The surface we were trying to cover was mostly helical, a patch of leucines and other hydrophobic side chains mixed with several acidic residues and the occasional arginine. It belongs to a DUF1127 domain-containing protein from Rhodobacterales, and the binder was a nanobody. Every structure and every effect on binding that I describe was computed, not measured in a laboratory.

Here is the target: MAQVINFPSATTTSGFGHGLFSAIARAVADYRLFLRTLTELRALNDRELRDLGISRYSIREIAYDSVYGR

And here is the starting nanobody: QVQLQESGGGLEQAGDSLRLSCAASGLTGDVLLMGWFRQAPGKEREFVAYILGERGSMYYTNSVKGRFTISRDNAKNTVYLQMNSLKPEDTAVYYCARRDYGSTPNDDGNNFYWGQGTQVTVSS

Predicted structure:
Amino acid sequence: MAQVINFPSATTTSGFGHGLFSAIARAVADYRLFLRTLTELRALNDRELRDLGISRYSIREIAYDSVYGR
Amino acid sequence: QVQLQESGGGLEQAGDSLRLSCAASGLTGDVLLMGWFRQAPGKEREFVAYILGERGSMYYTNSVKGRFTISRDNAKNTVYLQMNSLKPEDTAVYYCARRDYGSTPNDDGNNFYWGQGTQVTVSS
Repeated sequence: MAQVINFPSATTTSGFGHGLFSAIARAVADYRLFLRTLTELRALNDRELRDLGISRYSIREIAYDSVYGR
Repeated sequence: QVQLQESGGGLEQAGDSLRLSCAASGLTGDVLLMGWFRQAPGKEREFVAYILGERGSMYYTNSVKGRFTISRDNAKNTVYLQMNSLKPEDTAVYYCARRDYGSTPNDDGNNFYWGQGTQVTVSS
């Protein structure tokens, strides 16, 4: 059963709905990390990308794999 | 102050193994990338292997795939490079390097923190 609400405390150890809430929270965190990683890799200049063996055309795939990879 | 300390370099014979370690200290940021680069005499520096992101995706240059293995200990901010089946072509100074999320170029234009380097020499 999903938990609709937090309780007022920062600690949500009540347990009900915890698995679903944790899965959603993890998905949001992963997506934000993907966007941060994408931004960082796109900020690298051509020399830095060459040094890492990264094509600028592969940056999105690399960022995606770094967060979601399997 | 960020410090990267490499260890484990040395002289080996072809076919032997060697393990490098690099410990980072003075850092509190989230690591984007940490790994190993090498520079042979008269050549440009090239990446050897690095770990990218929090999940730790591993990347290897083609000439070391299947022979070298990178790993890390997140609790110790340390990366390791296990170098098996060494070849004379692996002879180089090996540098540890790290970049954190949110890094900006410092005054010298360097987006990475670099260690001092450790010499690896492989004889036939």

Numbering runs sequentially along each chain, with no antibody scheme. Both chains have a D30, an L33 and an L52, so I will always say when a residue is the target's; the rest are the binder's.

In the starting model, L33 of CDR1, framework residues F37 and F47, and Y50 of CDR2 gathered around target L52. Y101 of CDR3 lay along a helix, against target L33, R36, T37 and E40. Each mutant was made from the best design so far, the incumbent, and compared with it.

## Mutant 1: P105→Y

P105→Y was predicted to leave the stability of the complex essentially unchanged. Neither proline nor tyrosine kept a steady contact with the target from this CDR3 position, so the new ring apparently had nothing to work with. Proline stayed.

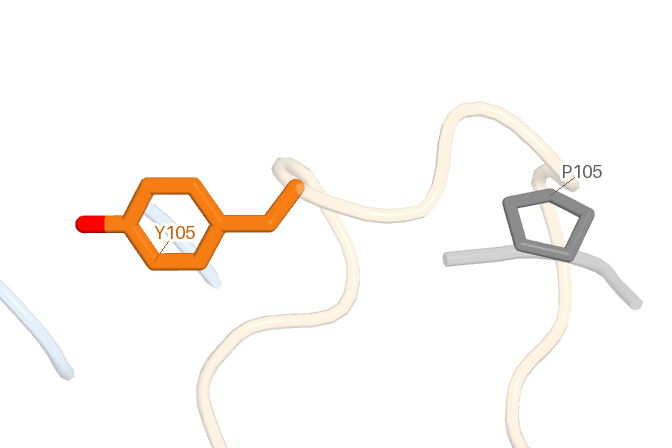
P105→Y, with the old binder laid onto the new pose, the old side chain gray and the new one orange; target residues, blue in other close-ups, are too distant to appear. Throughout, dashed lines are the polar contacts of just the one model drawn; the text counts only contacts that most of the models share.

## Mutant 2: S57→V + Y101→R + G102→S + T104→Y

With these four replacements, the binder was a comparable predicted hit to the incumbent, which stayed. V57 lost serine's hydrogen bond to the backbone of target D65. R101 formed a salt bridge with target E40 but sat near the like charge of target R36, while R99 and L32 lost their contacts with target E40. S102 added a backbone hydrogen bond to target R36, and Y104 found no partner. Gains and losses may have cancelled.

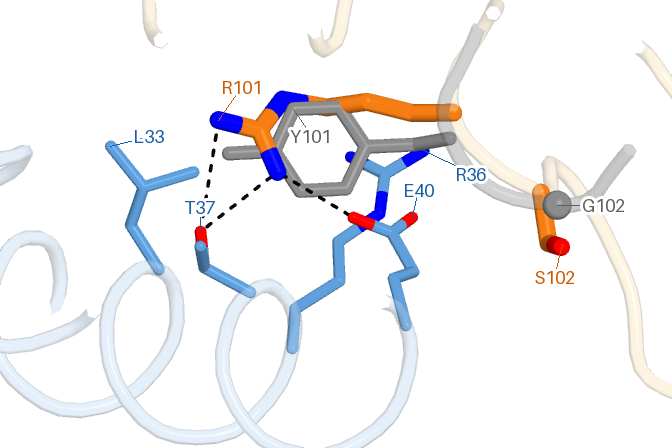
Y101→R and G102→S beside target L33, R36, T37 and E40.

## Mutant 3: Y50→K + S103→A

The modelled grip loosened with Y50→K + S103→A, and the pair was dropped. Y50 had rested against target L52 and hydrogen-bonded to its backbone, whereas S103 only grazed target E40. The mutant could not be placed reliably. I suspect the lost tyrosine, though neither replacement was tested alone.

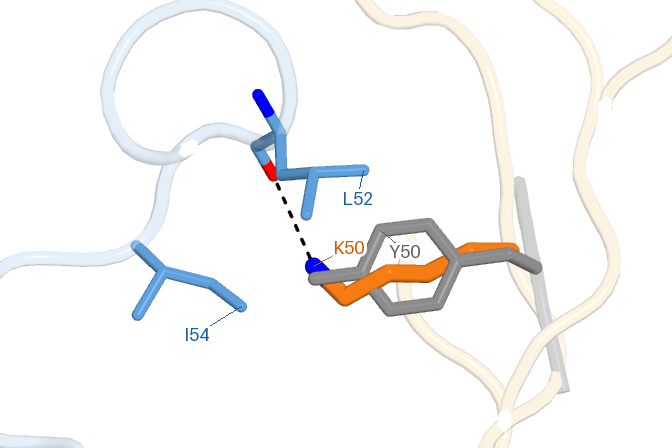
Y50→K with target L52 and I54.

## Mutant 4: E54→R

E54→R left the predicted complex about as stable as before, so glutamate remained. Both side chains leaned on target L33 from CDR2, suggesting that their carbon stems mattered more than their charges. Arginine came close to the positive target R36, and elsewhere F112 picked up target L44.

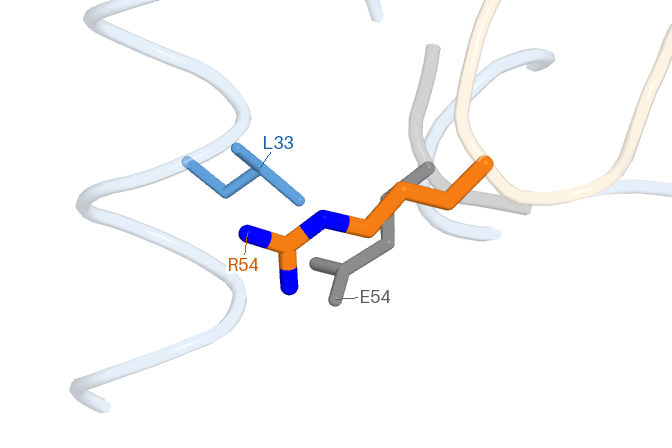
E54→R next to target L33.

## Mutant 5: G102→H

The binder with G102→H was a stronger predicted hit and became the incumbent. Glycine in CDR3 had reached target E40 through its backbone alone. Histidine kept that hydrogen bond, added one from its side chain and settled against the glutamate. Meanwhile, R99 switched its salt bridge from target E40 to target E48, and CDR2 gave up some packing. Holding target E40 more fully probably outweighed that loss.

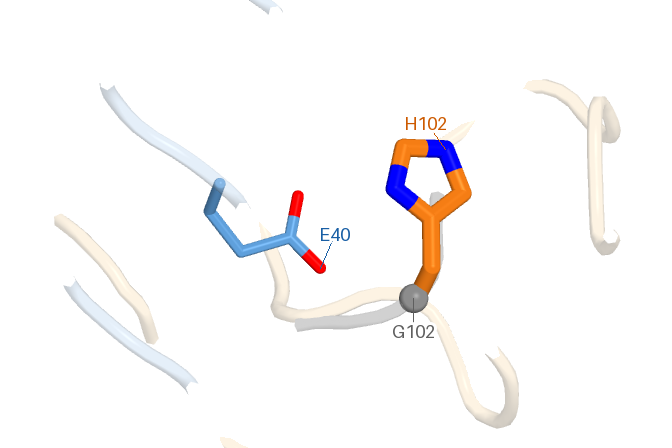
G102→H alongside target E40.

## Mutant 6: L32→H + Y101→R

With L32→H + Y101→R, the computed grip loosened sharply, and the incumbent stood. Both original residues had touched target E40, and Y101 had also hydrogen-bonded to target T37. No dependable arrangement emerged for the mutant, so I cannot tell you what the new side chains did or how to divide the blame.

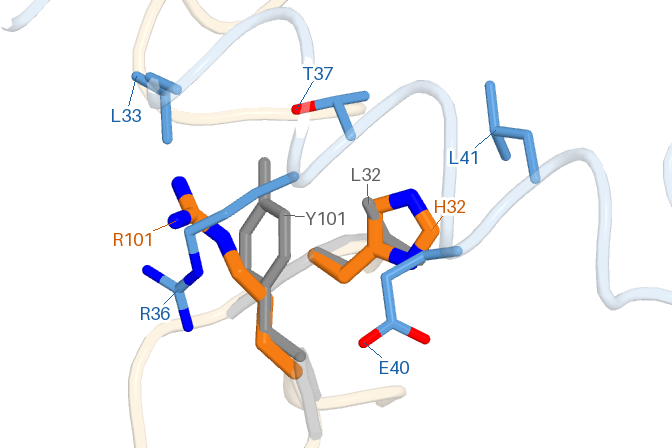
L32→H + Y101→R laid onto the earlier design's pose, with target L33, R36, T37, E40 and L41.

## Mutant 7: L32→R

L32→R alone was predicted to destabilize the complex severely and was discarded. You might have expected arginine to suit a position touching target E40, yet the binder no longer had a convincing placement. Perhaps the spot needed compact, nonpolar packing and could not accommodate a long, charged side chain.

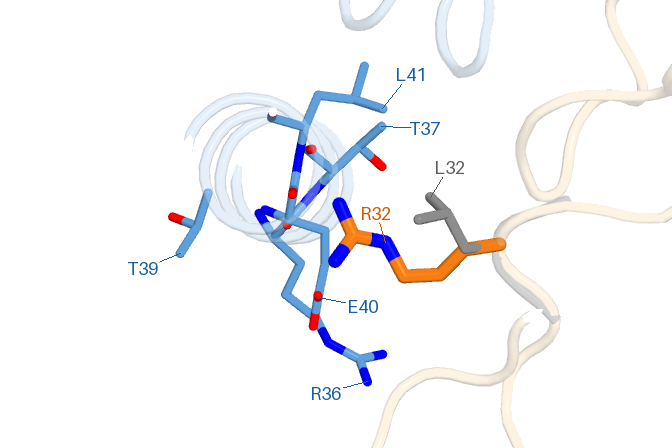
L32→R laid onto the earlier design's pose, near target R36, T37, T39, E40 and L41.

## Mutant 8: L32→R + L33→V + R99→K + Y101→D

This combination was a far weaker predicted hit than the incumbent, and none of it was kept. The original residues had spanned the site, with L33 on target L52, R99 on target L44 and E48, and L32 and Y101 on target E40. The new contacts were too uncertain to read. Since L32→R was so damaging alone, we learned little about its companions.

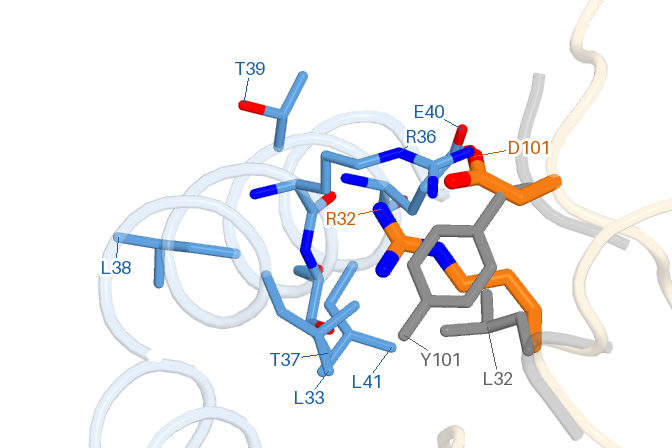
Y101→D and L32→R laid onto the earlier design's pose, with target residues including R36, T37 and E40.

## Mutant 9: L32→V + L33→V + G56→D + Y101→G

The predicted grip of this mutant was much looser, and the incumbent held. Both valines preserved the leucines' contacts, and position 56 stayed off the target. Glycine at 101, however, gave up target R36 and T37 and only brushed target E40, while neighbouring H102 lost its side-chain hold on that glutamate. Removing the ring was the likeliest cause, although it was not isolated.

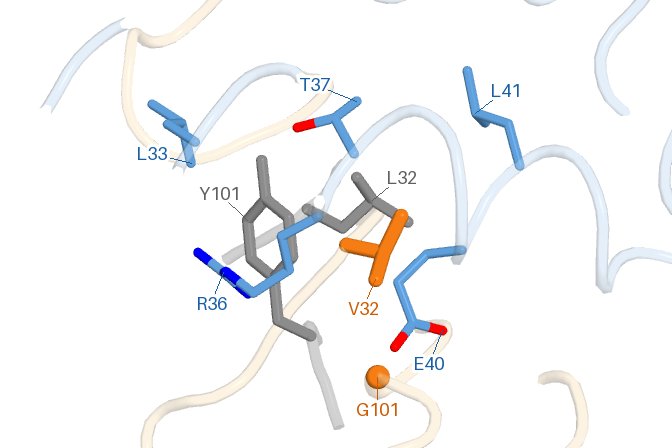
Y101→G and L32→V with target L33, R36, T37, E40 and L41.

## Mutant 10: D30→S + G56→A

D30→S + G56→A destabilized the modelled complex and was set aside. The binder's D30 had formed a salt bridge with target R36, and neutral serine made no lasting contact in its place. Position 56 had no steady partner before or after. That pointed to the lost charge pair, though alanine might also have strained CDR2.

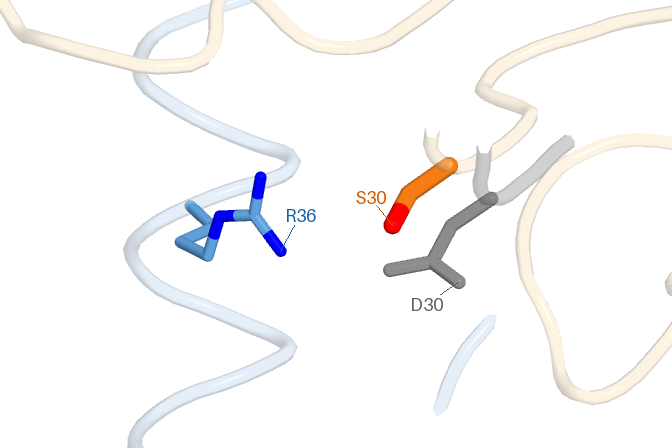
D30→S beside target R36.

## Mutant 11: R55→Y + Y59→F

The binder carrying R55→Y + Y59→F was predicted to be a stronger hit and took over as incumbent. R55 had lain against target S66 and V67, hydrogen-bonding to the latter's backbone. Tyrosine instead spanned target L33 and V67 and hydrogen-bonded to target D30. F59 nestled against target I62, which Y59 had scarcely reached. Both CDR2 rings plausibly suited these hydrophobic partners, but I cannot separate their contributions.

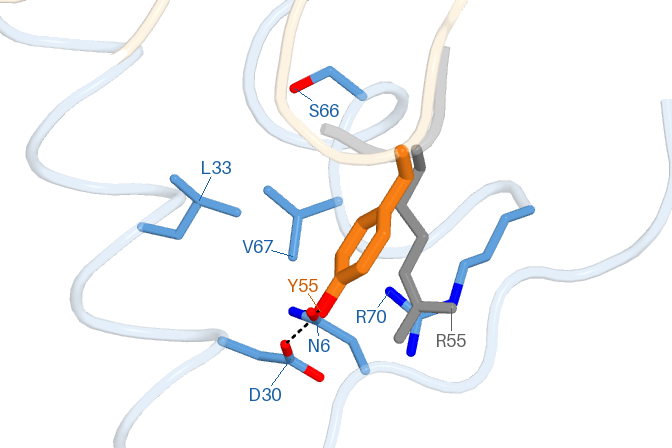
R55→Y among target residues including D30, L33, S66, V67 and R70.

## Mutant 12: Y55→N + Y101→N

The computed outcome of Y55→N + Y101→N was a much less stable complex, so both tyrosines stayed. The binder shifted on the target. N55 hydrogen-bonded to target T37 in place of its former partners, and N101 lost steady contact altogether. Asparagine can make hydrogen bonds, but it apparently could not replace the broad packing surface of the rings.

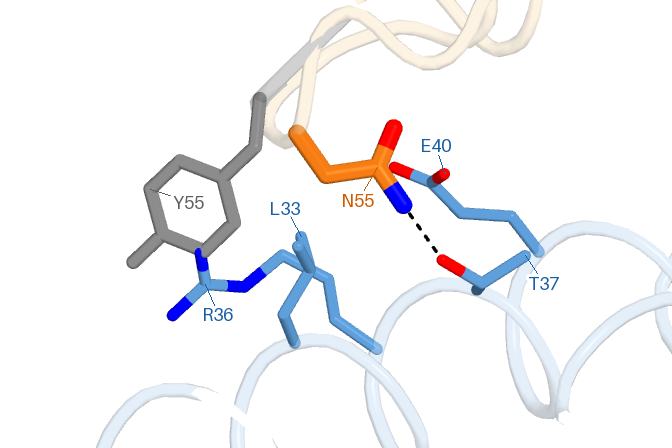
Y55→N, with the old binder laid onto the new pose, near target L33, R36, T37 and E40.

## Mutant 13: Y101→R

With Y101→R alone, the binder was a weaker predicted hit and was passed over. Arginine kept the hydrogen bond to target T37 but lost the packing there, and it brought positive charge near target R36. R99 also lost its salt bridge to target E48. In mutant 2, R101 had different companions and a salt bridge to target E40, which may explain why it was tolerated then.

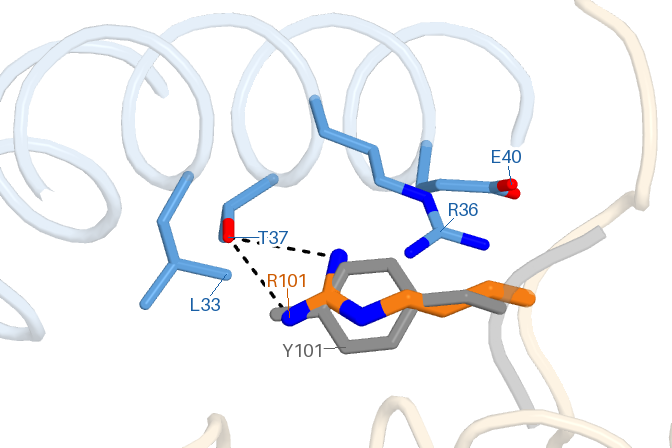
Y101→R against target L33, R36, T37 and E40.

## Mutant 14: E54→L + S57→L + M58→P + N110→S

The modelled grip tightened with these replacements, and all four entered the incumbent. L54 met target L33, as glutamate had, but with a wholly nonpolar side chain. L57 covered target D65 as well as target S66. Neither 58 nor 110 engaged the target, though proline may have stiffened CDR2. Elsewhere, F112 gained target E48 and F37 left target L52. Better CDR2 packing is a reasonable inference, with no single replacement earning the credit.

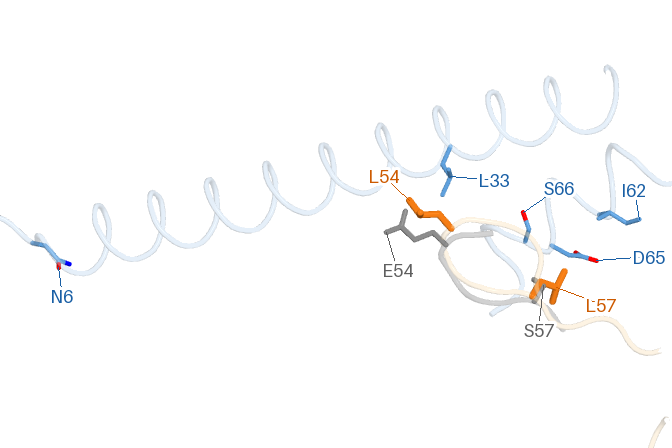
S57→L and E54→L with target residues including L33, I62, D65 and S66.

## Mutant 15: D30→T + L33→N

D30→T + L33→N was predicted to destabilize the complex greatly, and the incumbent remained. These CDR1 replacements removed both the charge that paired with target R36 and a leucine that touched target L52. Either loss could have hurt, and the mutant had no trustworthy placement to help us choose.

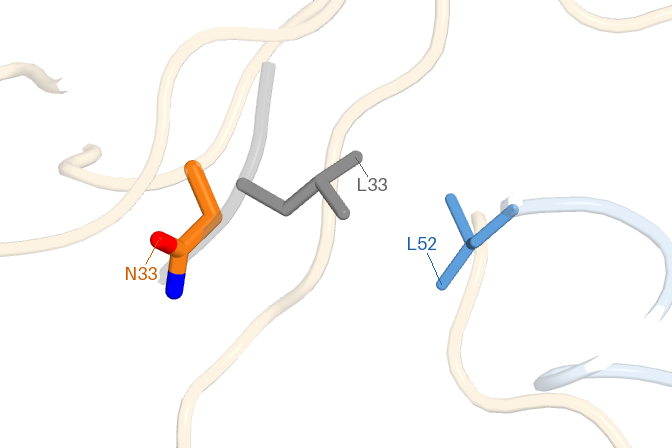
L33→N laid onto the earlier design's pose, beside target L52.

## Mutant 16: L33→D

The binder with L33→D was a far weaker hit in the prediction and was rejected. A leucine-to-leucine contact with target L52 gave way to a binder that could not be positioned with confidence. Burying a carboxylate against a hydrophobic side chain is costly, and a dislike of polarity here would fit the asparagine mutant too.

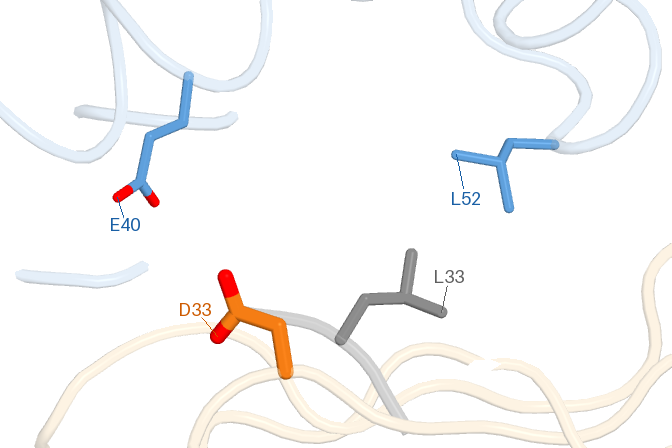
L33→D with target E40 and L52.

## Mutant 17: L52→I + Y55→G + F59→Y + H102→S

The predicted grip slackened greatly with this set, leaving the incumbent in place. G55 surrendered tyrosine's contacts with target D30, L33, V67 and R70. I52 touched target S66, where leucine had touched target L41. S102 still hydrogen-bonded to target E40 but lacked histidine's packing, while Y59 stayed on target I62. The missing ring at 55 was the most conspicuous loss, but the others may have contributed.

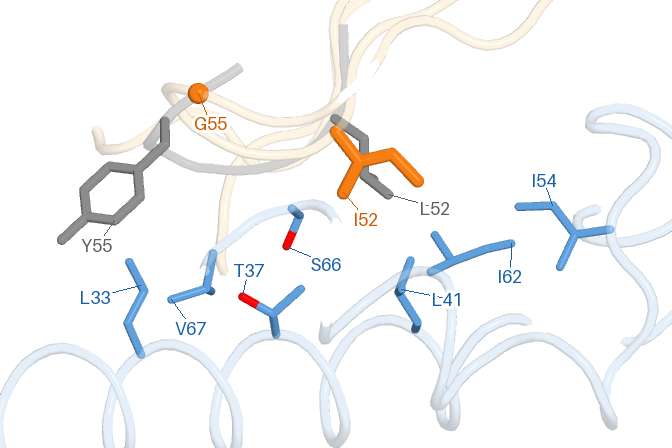
Y55→G and L52→I among target residues including L33, L41, S66 and V67.

## What the predictions favored

The best design was mutant 14, predicted to bind far better than the start. It carried E54→L + R55→Y + S57→L + M58→P + Y59→F + G102→H + N110→S.

Here is its sequence: QVQLQESGGGLEQAGDSLRLSCAASGLTGDVLLMGWFRQAPGKEREFVAYILGLYGLPFYTNSVKGRFTISRDNAKNTVYLQMNSLKPEDTAVYYCARRDYHSTPNDDGSNFYWGQGTQVTVSS

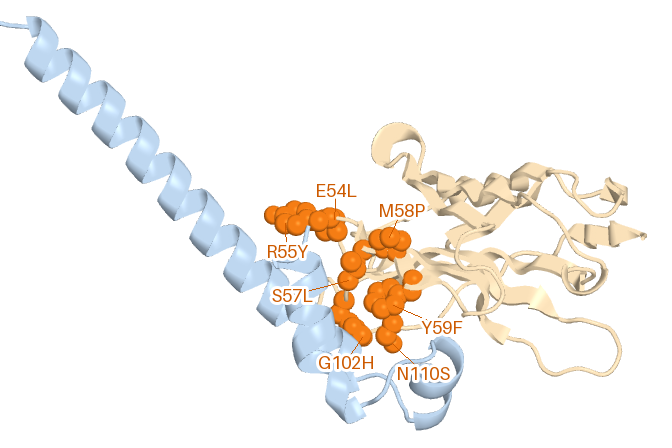
The whole final complex, with the target pale blue, the binder pale orange and side chains that differ from the start as orange spheres.

So what did this target want? In a confidently modelled interface, the predictions favored hydrophobic cover for target L52, supplied by L33, F47 and Y50. Along the helix bearing target R36, T37 and E40, they favored an acid at 30, leucine at 32, tyrosine at 101 and, at 102, a histidine able both to pack and to hydrogen-bond. R99 supplied a positive partner for target E48, with F112 alongside. In CDR2, they favored tyrosine at 55 and nonpolar side chains at 52, 54, 57 and 59, although that evidence came from grouped replacements.

The predictions argued against polar residues at 33, arginine at 32 despite the nearby acid, and trading away the rings at 50, 55 and 101. If you design against this surface, they favor preserving the packing first, then adding hydrogen bonds from side chains that also lie snugly against the target.